The target is H/ACA ribonucleoprotein complex subunit 2, from leotiomyceta.

Target sequence: MADQSAAWPLADDALQQEILDLVQQCQHYRQLKKGANEATKTLNRGVSELIILAADTNPLSIVLHLPLLSEDKNVPYVYVKSKTALGRACGVSRAVIAASITSNEGSELAGPIRALRDKIERLAI

Starting minibinder sequence: EEEEAEAAEDAGLSPRQRRNQQRLRVLKRDFPLMKRVGVRAGVSAAEYDRLAGKMARKLRRLIAQ

All structures and binding effects here are computed rather than measured, and they may be mistaken.

The first trial edits the binder's second helix, D30->N, and computed binding stays about the same. D30 hydrogen-bonds to target S61 but sits near the like charge of target D3. Neutral asparagine bonds to D3 instead while still resting against S61, so the trade may even out. Elsewhere, binder Q22 gains a hydrogen bond to target S5, binder V26 meets target D3, and binder R16 loses its bond to the backbone of target I125. The starting sequence remains the best design so far.

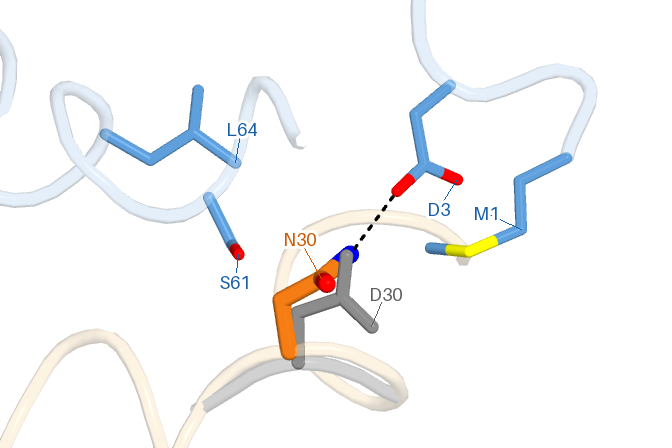
D30->N, with the old side chain in gray, the new one in orange, and target M1, D3, S61 and L64 in blue. Each close-up shows one of several predicted models, with close polar atoms joined by dashes; the discussion ignores those that don't recur across predictions.

L51->W, in the third helix, is a predicted loss. Leucine nestles against target L68, L69 and D72. Tryptophan adds a hydrogen bond to D72 but gives up L68, suggesting that its broad ring fits this nonpolar patch less well. L51 stays.

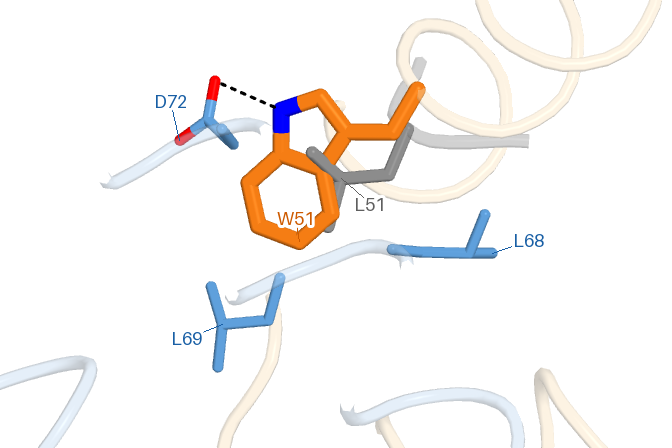
L51->W beside target L68, L69 and D72.

With E6->D, in the first helix, the prediction is essentially unchanged. Neither acid makes lasting contact with the target, and although binder R16 again lets go of target I125, there is no evident cost. The edit is set aside.

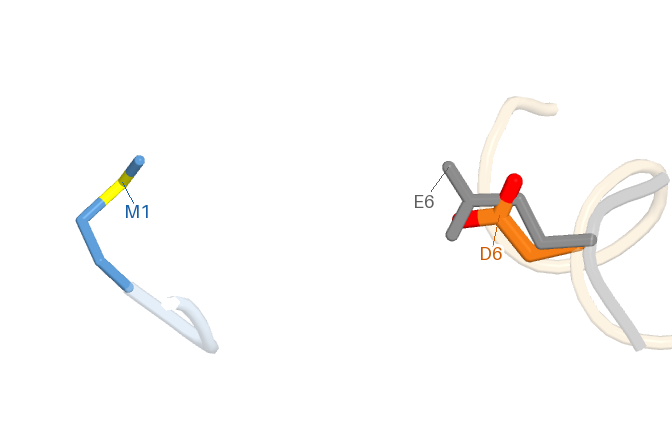
E6->D, shown with target M1.

The calculation disfavors R23->H in the second helix. Arginine lies against target A6 and W8 and hydrogen-bonds to Y77 on a target strand. Histidine keeps only A6, probably because it lacks the reach, so R23 is retained.

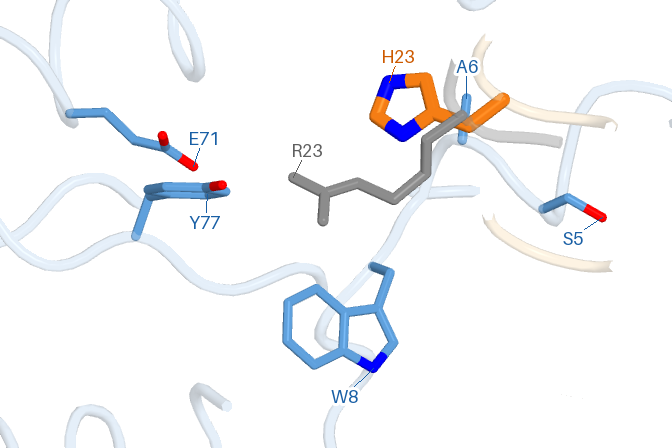
R23->H among target S5, A6, W8, E71 and Y77.

One helical turn away, R19->Y is predicted to destabilize the complex. Tyrosine preserves arginine's contact with target W8 and adds target S5, while binder R16 and Q22 pick up target W8 and A6, respectively. These added contacts do not explain the loss, and the edit is dropped.

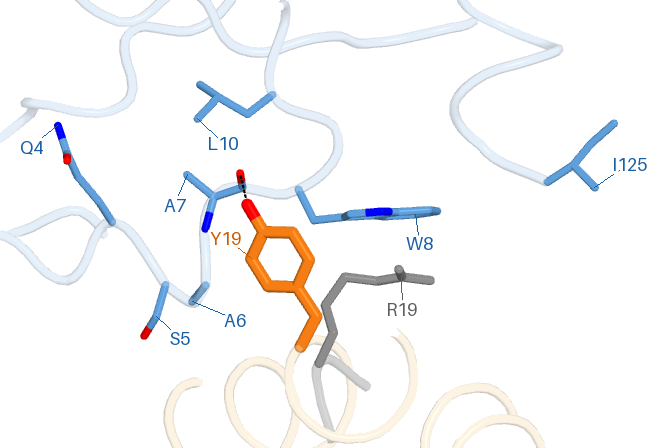
R19->Y with nearby target residues, including S5, A6 and W8.

V37->Y, also in the second helix, has a neutral predicted effect. Both side chains touch target I62, and the larger ring finds no new partner. The bond from binder R16 to target I125 disappears here too. Valine remains.

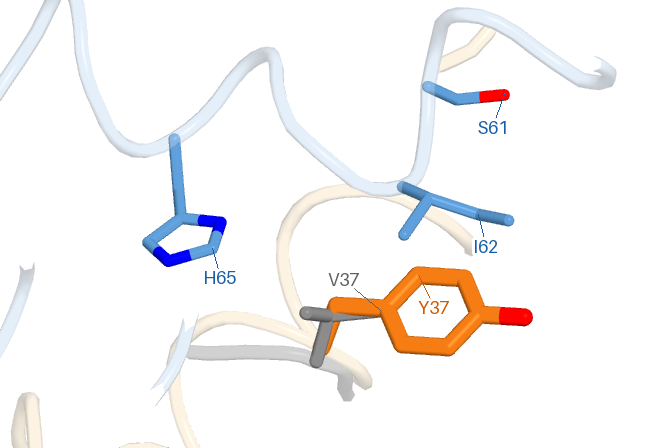
V37->Y next to target S61, I62 and H65.

Computed binding goes down with R23->K. Lysine conserves the positive charge, yet like histidine it holds target A6 and loses W8 and Y77. Charge alone thus seems insufficient: arginine's flat guanidinium group offers both a packing surface and hydrogen-bond donors, which lysine's small amine may not match. The binder keeps R23.

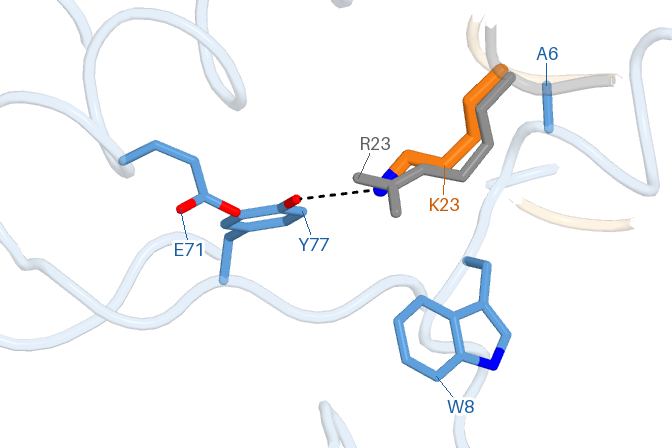
R23->K facing target A6, W8, E71 and Y77.

The edit E3->D, in the binder's first helix, leaves computed binding level and is not kept. Neither side chain engages the target steadily. A contact appears between binder A41 and target H65, without apparent benefit.

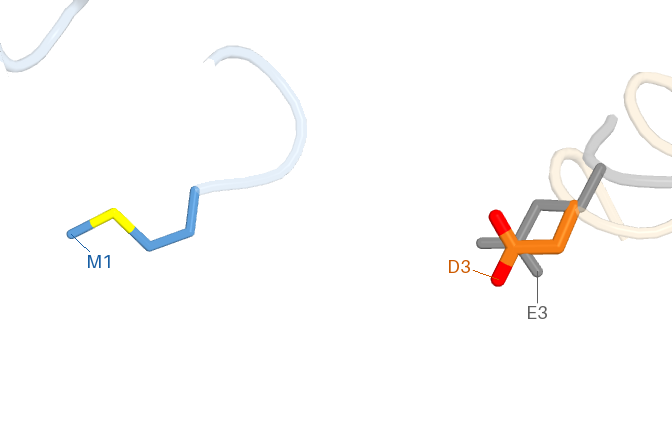
Binder E3->D, drawn with target M1.

M34->I, in the second helix, is a predicted gain. Methionine touches target S61 and L64, and isoleucine keeps both while adding H65. Its branched, less flexible side chain may fit more snugly against this target helix. The variant becomes the best design so far, and I34 is carried forward.

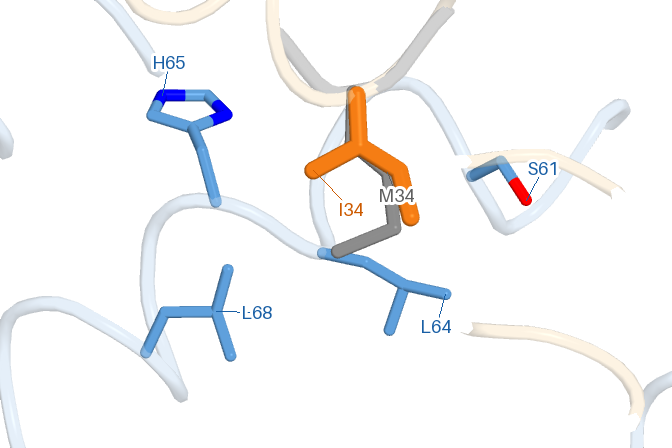
M34->I against target S61, L64, H65 and L68.

For R23->D, the predicted effect is strongly negative. The calculation can no longer place the binder reliably, so there are no new contacts to interpret. A short acid probably cannot replace arginine against target A6, W8 and Y77, and nearby target E71 might repel it. The edit is discarded.

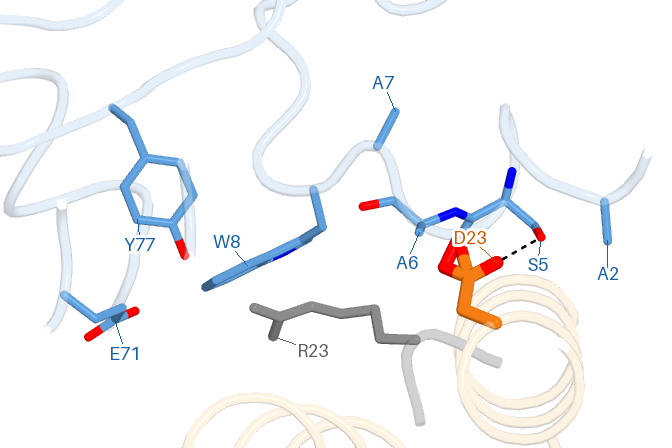
R23->D with surrounding target residues, including A6, W8, E71 and Y77.

L51->D is disfavored by the calculation and left behind. Where leucine meets target L68, L69 and D72, aspartate has no lasting partner. Binder V37 and Y48 also lose target I62 and H65, respectively, and the salt bridge from binder R50 to target D72 breaks. Together with the tryptophan result, this suggests that the site needs a nonpolar side chain of moderate size.

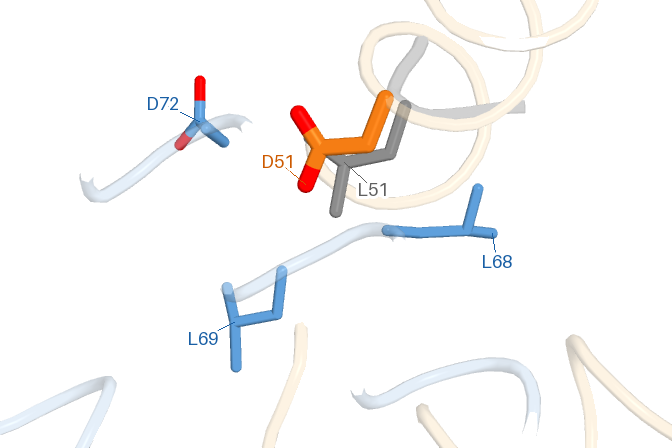
L51->D opposite target L68, L69 and D72.

Reversing a charge in the second helix, R29->E, sends computed binding down. Arginine forms a salt bridge with target D3, whereas glutamate settles on nothing. Losing that attraction is the likely cause, perhaps compounded by repulsion between the acids. R29 stays.

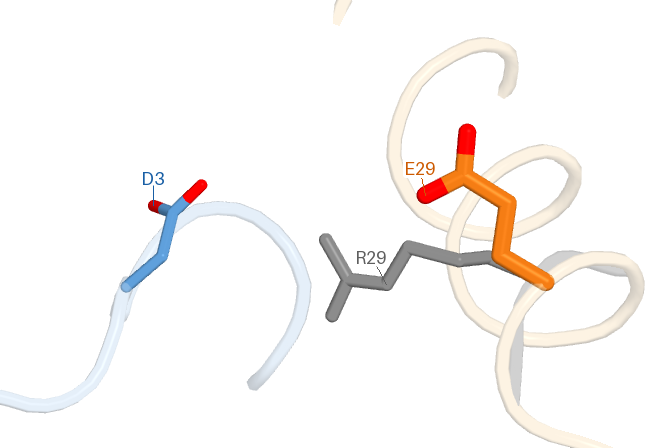
R29->E near target D3.

G42->N, in the loop between the second and third helices, brings a large predicted loss. Glycine only grazes target N44, and the variant has no dependable bound arrangement, so contacts offer little explanation. The turn may need backbone angles that glycine adopts easily, or there may be no room for a side chain. G42 is retained.

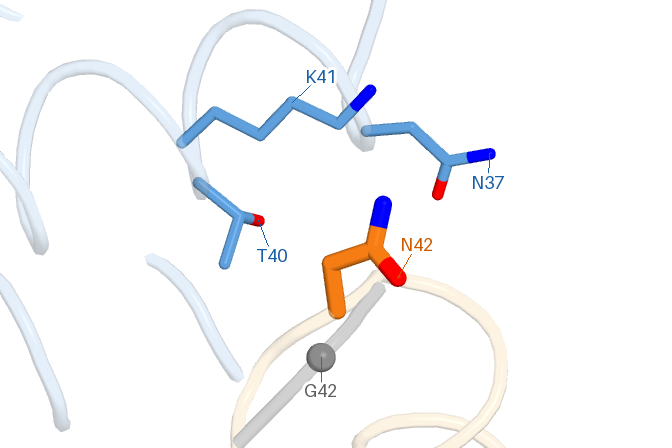
G42->N laid onto the earlier design's pose, with target N37, T40 and K41.

The predicted effect of R19->S is negative. Arginine rests on target W8, while the short serine merely brushes target S5 and W8. Reduced packing could contribute, but tyrosine keeps that contact and also loses, so arginine's particular shape or charge may matter. The edit is not adopted.

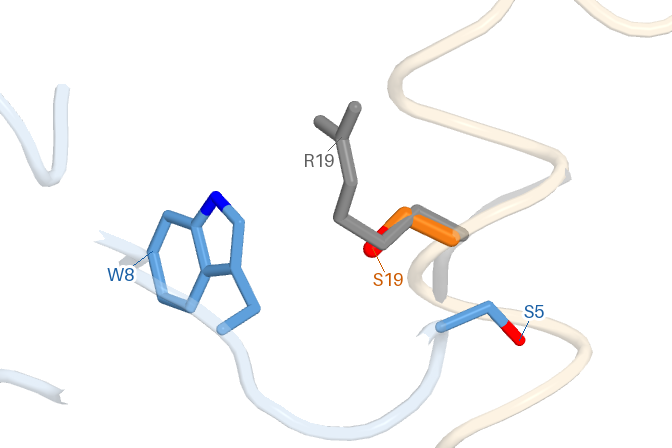
R19->S alongside target S5 and W8.

At the binder's N-terminus, E1->S is favored by the calculation. Neither residue has a persistent contact with the target, so the interface does not explain the result. S1 joins I34 in the best design so far.

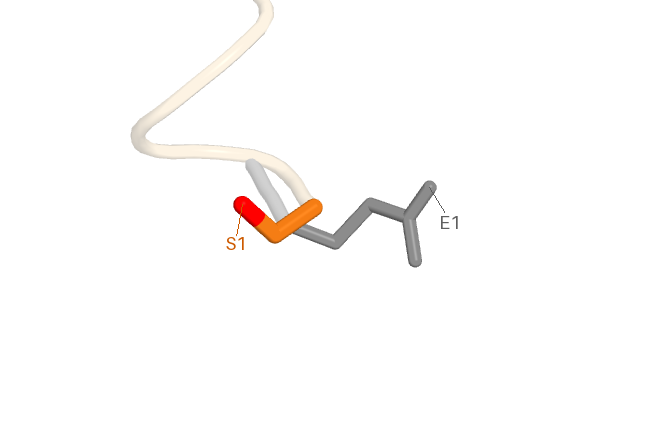
E1->S, with no target residue close enough to draw.

Y48->M, in the third helix, is predicted to stabilize the complex. Both residues lie against target H65, and binder K58 now packs against its salt-bridge partner, target E71. Flexible methionine may let the helix settle better than the rigid ring does. The best design so far takes on M48.

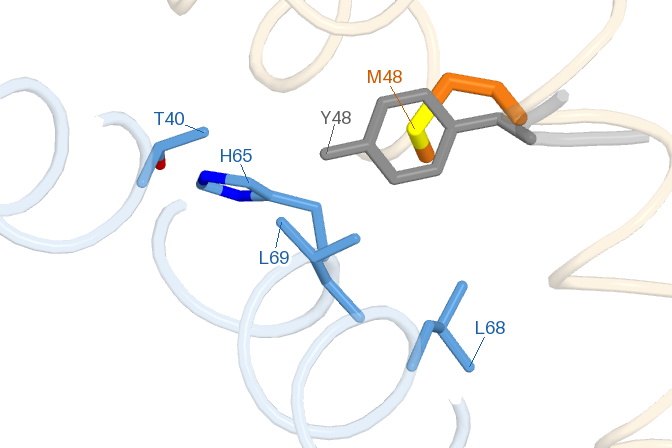
Y48->M amid target T40, H65, L68 and L69.

V37->H makes no appreciable difference to computed binding. Histidine touches target I62 just as valine and tyrosine do, which suggests that this contact tolerates varied shapes and polarity. V37 stays.

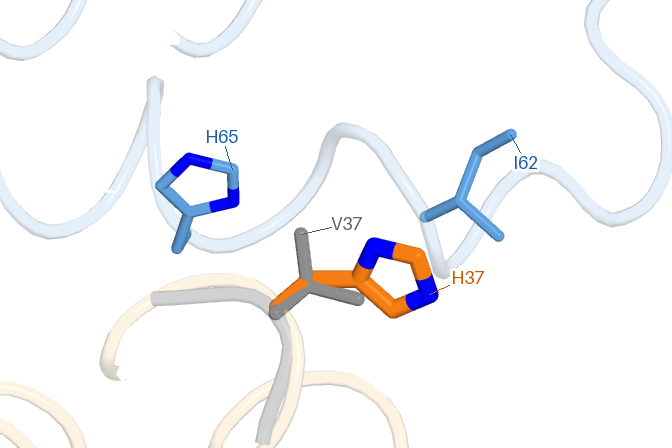
V37->H beside target I62 and H65.

The best design overall combines E1->S, M34->I and Y48->M, for a large predicted gain over the start and a confidently modelled interface.

Final minibinder sequence: SEEEAEAAEDAGLSPRQRRNQQRLRVLKRDFPLIKRVGVRAGVSAAEMDRLAGKMARKLRRLIAQ

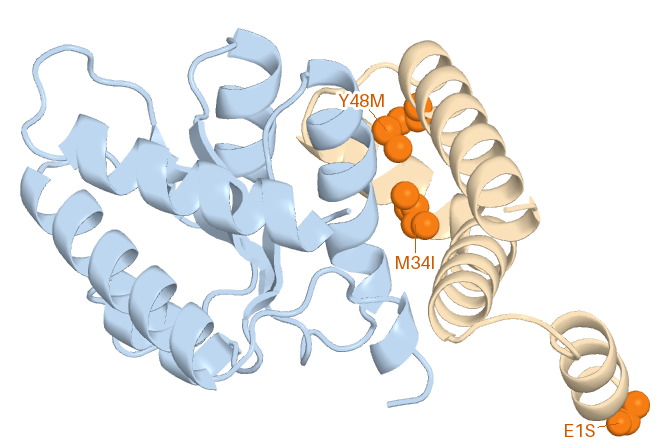
The whole final complex, with the target pale blue, the binder pale orange, and the changed side chains S1, I34 and M48 as orange spheres.

The predictions favor a binder whose second and third helices cover the target's helical surface from S61 to D72 with medium-sized nonpolar side chains. Binder I34 meets target S61, L64 and H65, binder M48 meets target H65, and binder L51 covers target L68 and L69, with binder L27 and M55 also touching L68. Aromatic rings fare worse at binder positions 48 and 51, as does an acid at 51.

Around that patch, the calculation prefers arginine at binder position 23 for target A6, W8 and Y77, at 19 for target W8, and at 29 for target D3. Even lysine falls short at 23. Binder R50, K54 and K58 complement the target's acidic E71 and D72, though no trial edits them.

Binder positions 3, 6, 30 and 37 tolerate the substitutions tried, and serine is favored at position 1 for reasons the contacts leave open. Above all, the predictions advise against an acid in place of binder R23 and against giving up the loop glycine, G42, for asparagine.